A binder for this site has to cover greasy and aromatic side chains while living alongside the lysines and aspartates that border them. Hydrophobic groups favor burial, but charges are costly to pull out of water without a partner. The site belongs to a PIN domain-containing protein from Bacteroidota and is built mostly from helices.

The target sequence, which may be one domain of the protein: MKYFIDTNLILDFLSGREPFAENANAIFNFAYNNQITLFASSQSILTSHYILKKAFPEDKVRKSLSDILDLIEVVSVTKSILQKALKSKHKDYEDAVQIFCAHHIENLEGIITRDLKDFSTSEIPVFAPDEALNLIQKKYL

The starting design, a 75-residue minibinder: MLGLTEEEVERLSIEELEEAIEDYREGIRELKEAIEAGASEEEARRYKKLAAQYLKEMFAAYQQLLKRNKEAAQQ

In silico complex, binder last:
Amino acid sequence: MKYFIDTNLILDFLSGREPFAENANAIFNFAYNNQITLFASSQSILTSHYILKKAFPEDKVRKSLSDILDLIEVVSVTKSILQKALKSKHKDYEDAVQIFCAHHIENLEGIITRDLKDFSTSEIPVFAPDEALNLIQKKYL
Amino acid sequence: MLGLTEEEVERLSIEELEEAIEDYREGIRELKEAIEAGASEEEARRYKKLAAQYLKEMFAAYQQLLKRNKEAAQQ
């Protein structure tokens, strides 16, 4: 099973910030066990570094993101993706870029995000973290 | 430091957490190398499960490390 995650899910997982960390930890646990494959855009890695660096030492941020890259797959933000997002009807440009990154993944189950409103125009199914967990758990029963 | 419980992780110092993360990274690398070196199908399954558990424990240590650094930066 393949899922695309947004930047906030990475941050929830790495920082352990409540109340969001419980669901993030559970989703990543399925990835540790090779039961799902998680994808993120290259933009999400850059944004995670930018946010984490404001509060944490550079060397620790880089080590944690390096270990994240060993765990997830990354979709590069290409010129074609940027152009499609600029021409799209999606209201938030950055979210549009994420959606078009997700379009490149064959057999993607959906996008996991806490920000359901921001992804409401997605043709790809969008799940809150708890909704995605329920779907994943049902498939392994 | 491998096989840390949640309670053990919570009481580790920043230096101990950093050491544990390195130990986990090395343990994961060694398990991957053992699989590539020709482990049986059953051994490979066991090594993959152990590596997954080490990954989970390593990221729990990262979470604690980042919390400790955030608290220190606020002082």

Every structure and binding outcome here was predicted by computer, and none was measured. The binder began with its third helix lying against the target and its second helix presenting charged side chains. Each trial changed the running best, initially the starting design, and substitutions were carried forward only if predicted binding improved.

Trial 1 changed Y to F at position 62, in the binder's third helix. Here's the takeaway: predicted binding deteriorated. The tyrosine had rested against target S64 and D67, hydrogen bonding to D67 and the backbone of K63. Phenylalanine keeps the ring but lacks the hydroxyl, and this variant could not be placed confidently, suggesting that the hydroxyl helped seat the starting design.

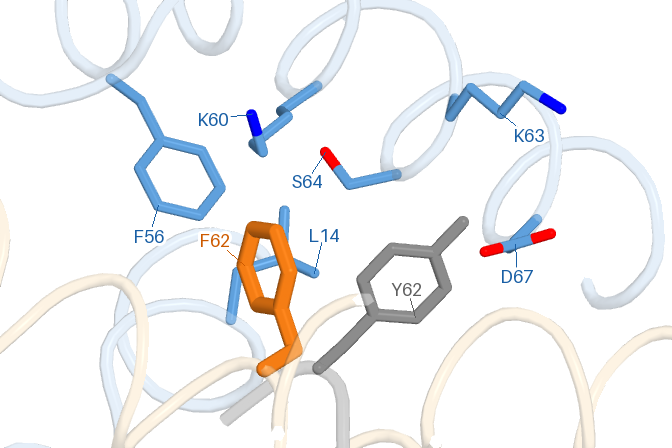
Y to F at binder position 62, with the old side chain in gray, the new one in orange, and target residues including K63, S64 and D67 in blue. Here and below, any dashes link polar atoms that lie close in one sampled model; the description keeps to bonds found in a majority of the models.

In trial 2, the variant with K to Y at position 56, also in the third helix, was predicted to bind the target worse. The lysine had lain against target Y32. A rigid ring may fit there less easily than a flexible chain, though no reliable complex emerged to confirm that.

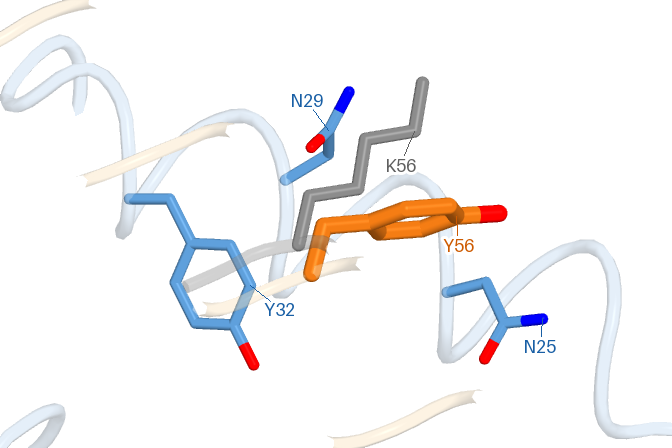
K to Y at binder position 56, with target N25, N29 and Y32.

The short version for trial 3, E to Q at position 22 in the second helix: far worse predicted binding. The glutamate had formed a salt bridge with target K63, and with glutamine the binder's placement became uncertain. These side chains are nearly the same size, which points to the lost charge.

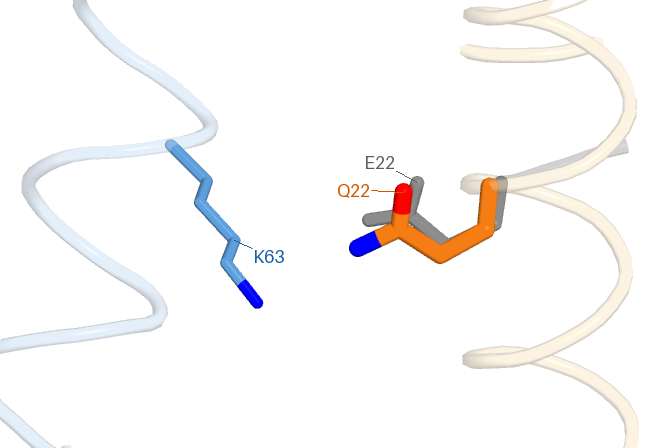
E to Q at binder position 22, with target K63.

Here's the takeaway for trial 4, Y to E at position 62: modelled binding deteriorated sharply. No dependable arrangement was found. The substitution removed the ring from beside target S64 and D67, and it probably added repulsion by bringing an acid toward that aspartate.

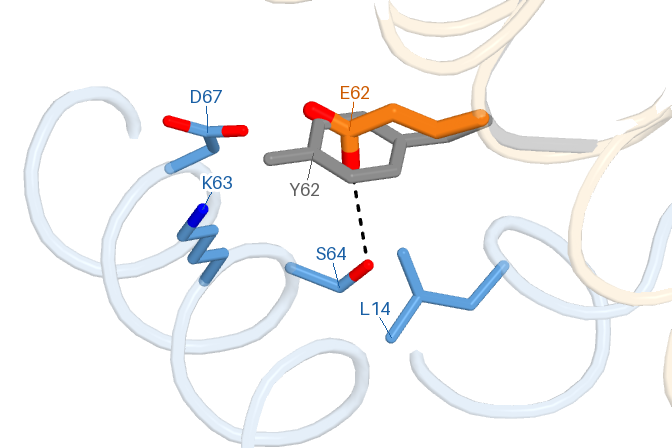
Y to E at binder position 62, with target L14, K63, S64 and D67.

Trial 5's variant, Y to S at position 62, was expected to bind far worse. Its position on the target was unresolved. Serine has a hydroxyl, but it is presumably too short to reach the tyrosine's partners, target K63 and D67, or to fill the ring's space.

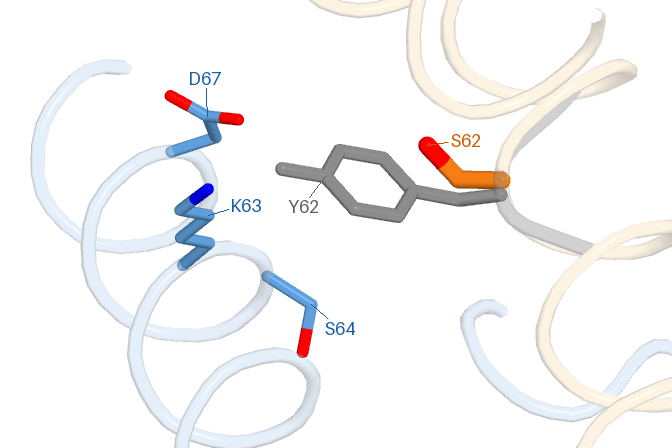
Y to S at binder position 62, overlaid on the earlier design's pose, with target K63, S64 and D67.

Trial 6 changed E to K at position 22. The short version: binding was predicted to be much worse. A positive charge replaced the acid that had paired with target K63, and no convincing complex resulted. Repulsion is plausible, but neutral glutamine had also fared badly, so losing the salt bridge may be explanation enough.

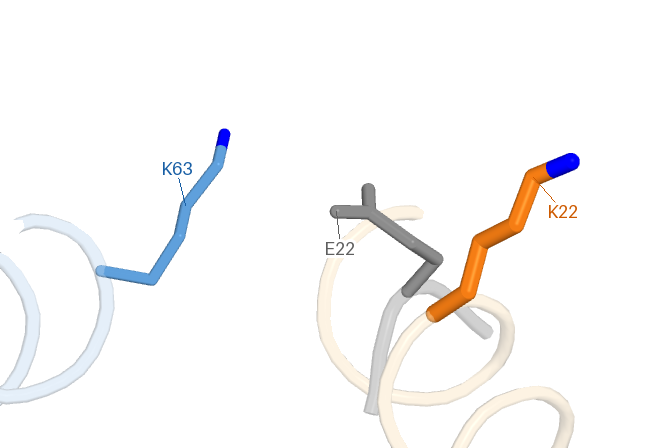
E to K at binder position 22, with target K63.

For trial 7, L to A at position 66 in the third helix, the takeaway was that predicted binding held steady. Leucine had touched target L14 and F56, whereas alanine touched S15. Some contacts elsewhere also dropped away, including binder Y62's hydrogen bond to the target K63 backbone. The leucine apparently contributed little that could not be spared, and the running best stayed as it was.

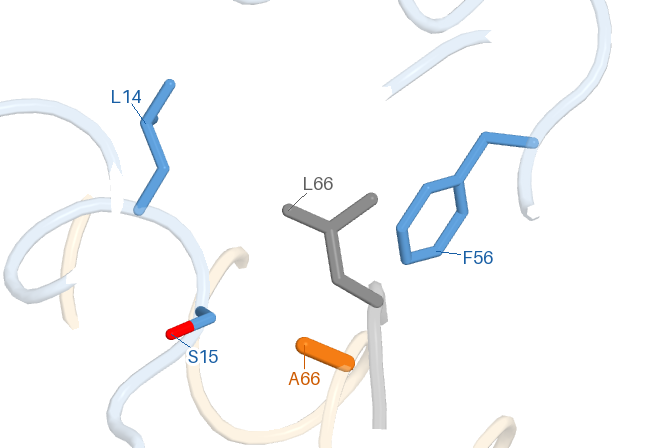
L to A at binder position 66, with target L14, S15 and F56.

Trial 8 combined K to L at position 56, Y to A at position 62 and K to I at position 67, all in the third helix. This variant was predicted to bind far worse. Binder K56 had met target Y32, Y62 had hydrogen bonded to target K63 and D67, and K67 had only grazed target S15 and G16. The new contacts could not be trusted. Losing the tyrosine is a natural suspect, but the substitutions were not separated.

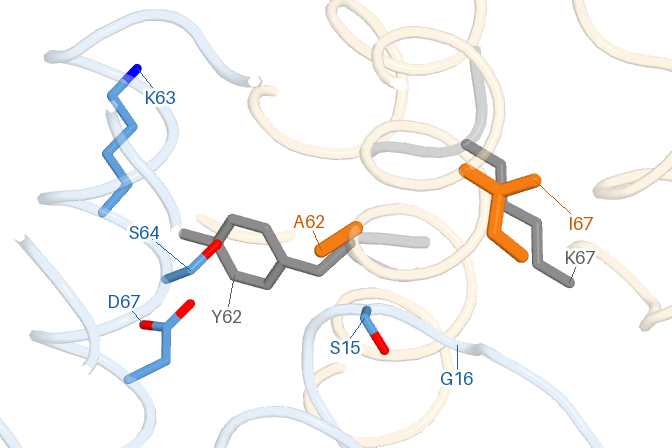
Y to A at binder position 62 and K to I at position 67, with target S15, G16, K63, S64 and D67.

The short version for trial 9, L to D at position 65 in the third helix: far worse modelled binding. The leucine had leaned on target K60. An acid might seem a good match for a lysine, yet this variant found no clear seat. Much of a lysine is hydrocarbon, and that stretch may be better served by leucine than by a short, charged aspartate.

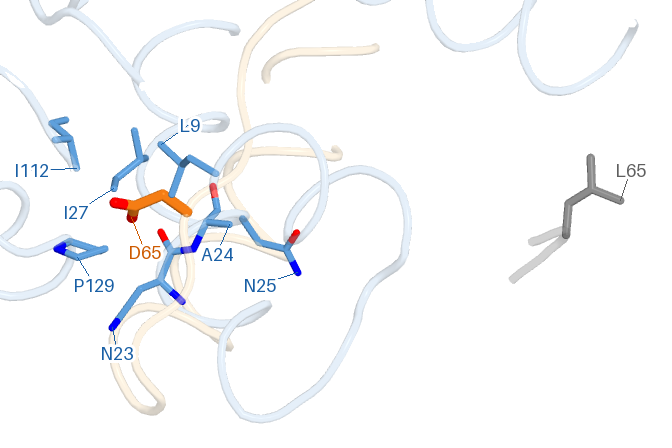
L to D at binder position 65, overlaid on the earlier design's pose, with target residues including N23, A24, N25 and I27.

Trial 10 changed Q to N at position 63, K to Q at position 67 and N to E at position 69, along the third helix. Here's the takeaway: computed binding deteriorated greatly. Binder Q63 had hydrogen bonded to target N25 and the F13 backbone, K67 had skimmed target S15 and G16, and N69 had touched target F56, P57 and K60. A shorter amide at 63 might miss its partners, but with an uncertain structure and simultaneous changes, no single substitution can be blamed.

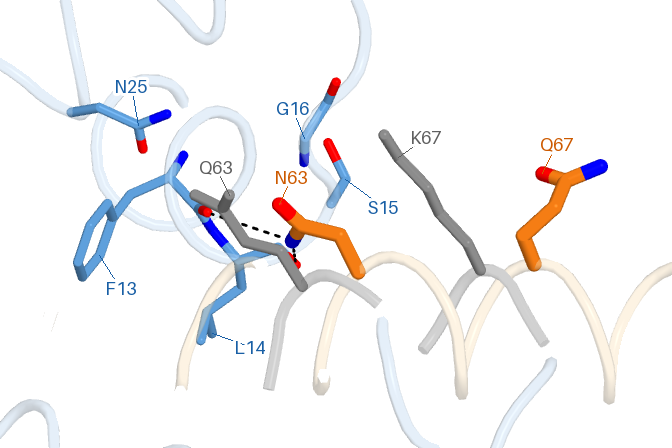
Q to N at binder position 63 and K to Q at position 67, with target F13, S15, G16 and N25.

In trial 11, the variant with L to F at position 66 was predicted to bind the target better. Phenylalanine kept leucine's contacts with target L14 and F56 and added S15 and S64, although binder K70 lost touch with target F56. Since alanine had roughly matched leucine, the gain plausibly came from a broad ring covering surface that neither smaller residue could span. This became the running best.

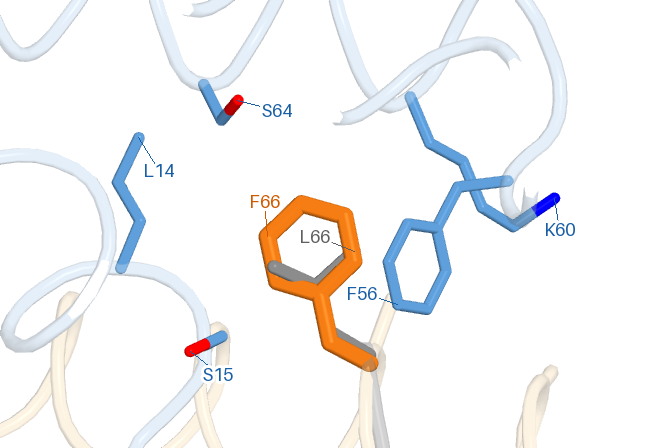
L to F at binder position 66, with target L14, S15, F56, K60 and S64.

Trial 12 changed Y to F at position 62, now with binder F66 in place. The short version: better predicted binding. The ring gave up tyrosine's hydrogen bonds and settled against target L14, L52, F56 and S64, a largely hydrophobic setting. Elsewhere, binder K32 gained a salt bridge to target D70, while binder F66 lost its contact with target L14.

The same substitution had lowered predicted binding in trial 1, and the backgrounds differed only at position 66. The phenylalanine there, one helical turn away, seems to have made another way of seating the ring available. The running best now carried both F62 and F66.

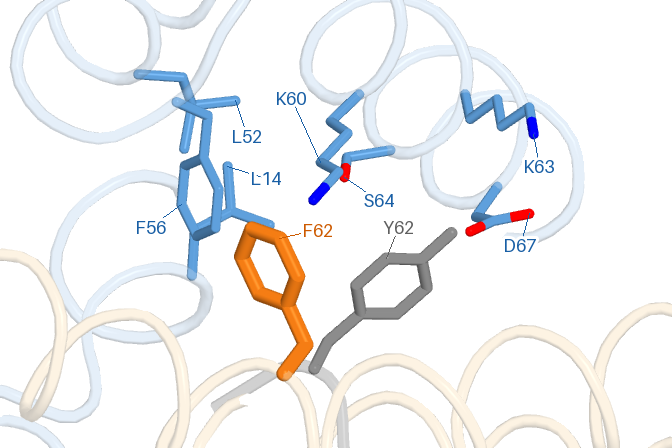
Y to F at binder position 62, with target residues including L14, L52, F56 and S64.

Trial 13 brought together L to T at position 55, F to Y at position 62 and N to E at position 69, all in the third helix. The takeaway was that predicted binding improved. Threonine touched target Y32 and L71, as leucine had. Tyrosine left the hydrophobic patch and hydrogen bonded to target D67 and the backbones of K63 and S64. Binder N69 had been bonded to the backbone of target A55, whereas glutamate lay against target F56, P57 and K60 and formed a salt bridge with that lysine.

The new polar pairings may have outweighed losing binder K32's salt bridge and bringing binder E18 near the like charge of target D59, but no substitution can take the credit alone. All three joined F66 in the running best.

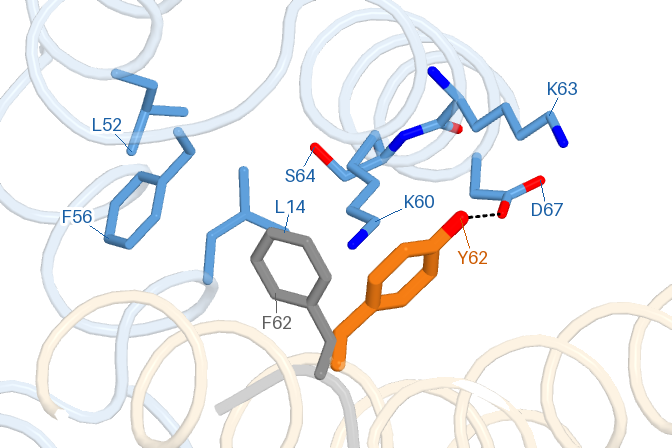
F to Y at binder position 62, with target residues including L14, F56, K63, S64 and D67.

Trial 14's variant, R to M at position 25 in the second helix, was expected to bind far worse. Arginine had formed a salt bridge with target D67. Methionine still touched that aspartate but offered no countercharge, the likeliest reason for the drop. Binder Y62 also lost its hydrogen bond to the target S64 backbone.

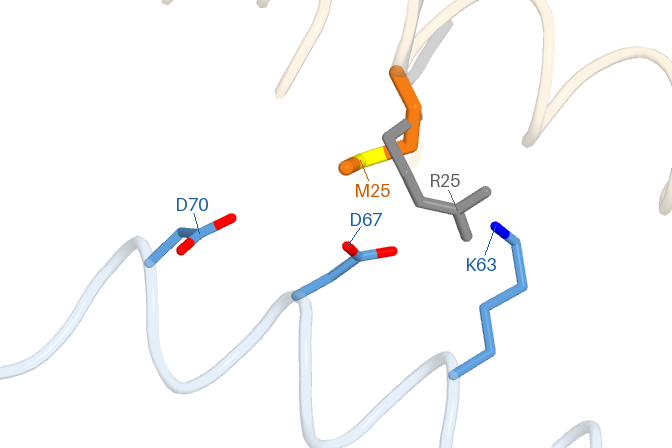
R to M at binder position 25, with target K63, D67 and D70.

The short version for trial 15, Y to D at position 62: much worse computed binding. Tyrosine had bonded to target D67 and the nearby backbone, while the aspartate variant had no trustworthy placement. As with glutamate, losing the ring and setting one acid near another probably both hurt.

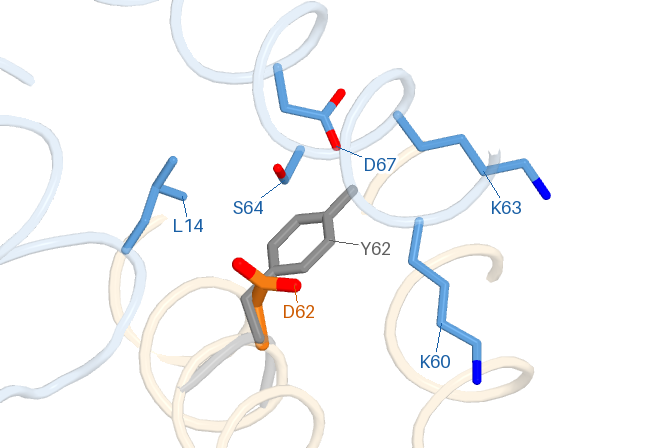
Y to D at binder position 62, overlaid on the earlier design's pose, with target residues including K63, S64 and D67.

Here's the takeaway for trial 16, M to K at position 58 in the third helix: modelled binding held steady. Lysine kept methionine's contact with target D67 and added a salt bridge, while binder Y62 lost its bond to the target S64 backbone. With binder R25 already paired to that aspartate, more positive charge may have had little to offer. The running best kept methionine.

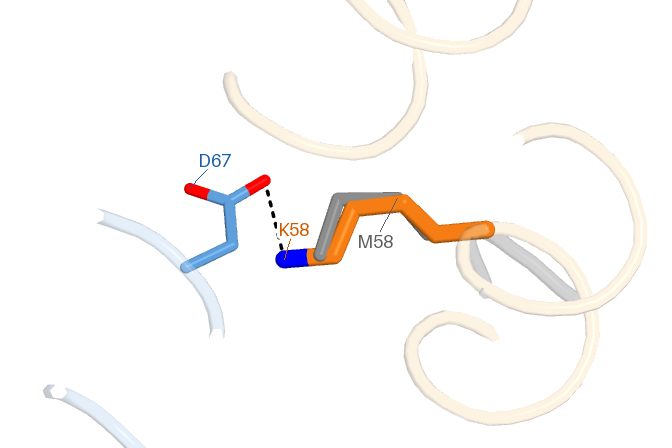
M to K at binder position 58, with target D67.

In trial 17, the variant with A to F at position 52, in the third helix, was predicted to bind worse. Phenylalanine touched target Y32 and N33, just as alanine had, so the extra bulk reached no new partner. The contacts alone do not explain the decline.

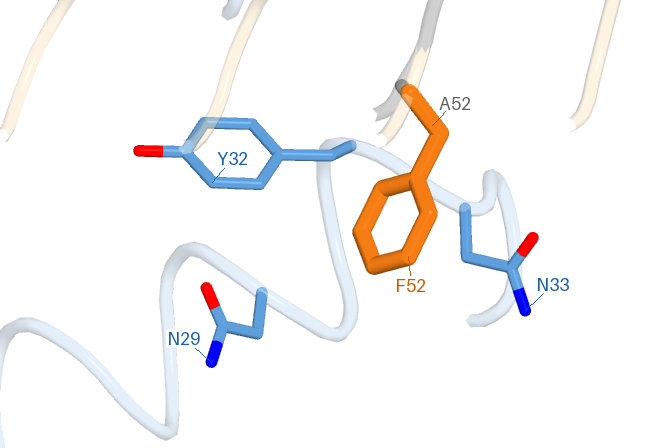
A to F at binder position 52, with target N29, Y32 and N33.

Trial 18 changed A to Y at position 52. In short: worse predicted binding. Tyrosine also kept alanine's neighbors, target Y32 and N33, and binder F59 gained a contact with Y32. That both aromatic rings fared worse suggests this spot suits a small side chain.

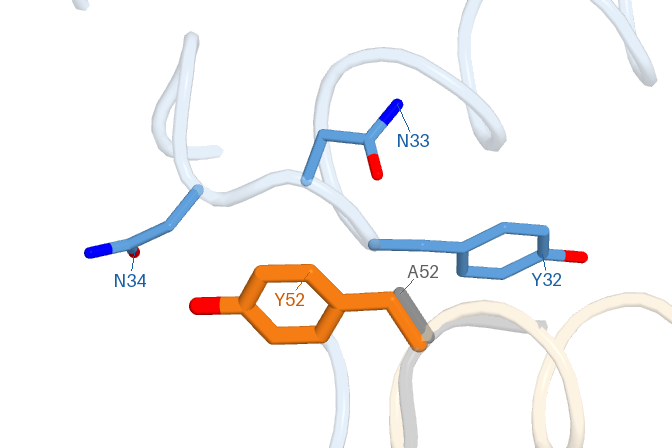
A to Y at binder position 52, with target Y32, N33 and N34.

The best design overall came from trial 13 and was predicted to bind far better than the start, with a confidently modelled interface. Its net substitutions were L to T at position 55, L to F at position 66 and N to E at position 69.

Its sequence: MLGLTEEEVERLSIEELEEAIEDYREGIRELKEAIEAGASEEEARRYKKLAAQYTKEMFAAYQQLFKREKEAAQQ

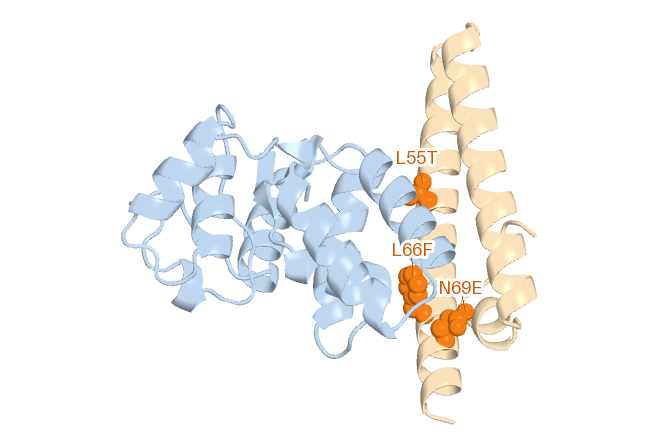
The whole final complex, with the target in pale blue, the binder in pale orange and the side chains that differ from the start as orange spheres.

For this target, the predictions favor aromatic rings on the binder's third helix, supported by matched charges on the second. At position 66 they favor phenylalanine against target L14 and F56. At position 62 they favor tyrosine bonded to target D67, with phenylalanine an option when binder F66 is present. On the second helix, they favor an acid at 22 for target K63 and arginine at 25 for target D67.

They also support keeping a small residue at binder position 52, lysine at 56 and leucine at 65, while 58 accepts methionine or lysine. Binder T55 and E69 are supported only as part of a combination. Binder F59 covers target F13, L14, I68 and L71, and binder Q63 hydrogen bonds to target F13 and N25, though neither was varied alone. The changes to avoid, by these predictions, are small or acidic residues at 62, aspartate at 65, aromatic bulk at 52 or 56, and loss of the charge at 22 or 25.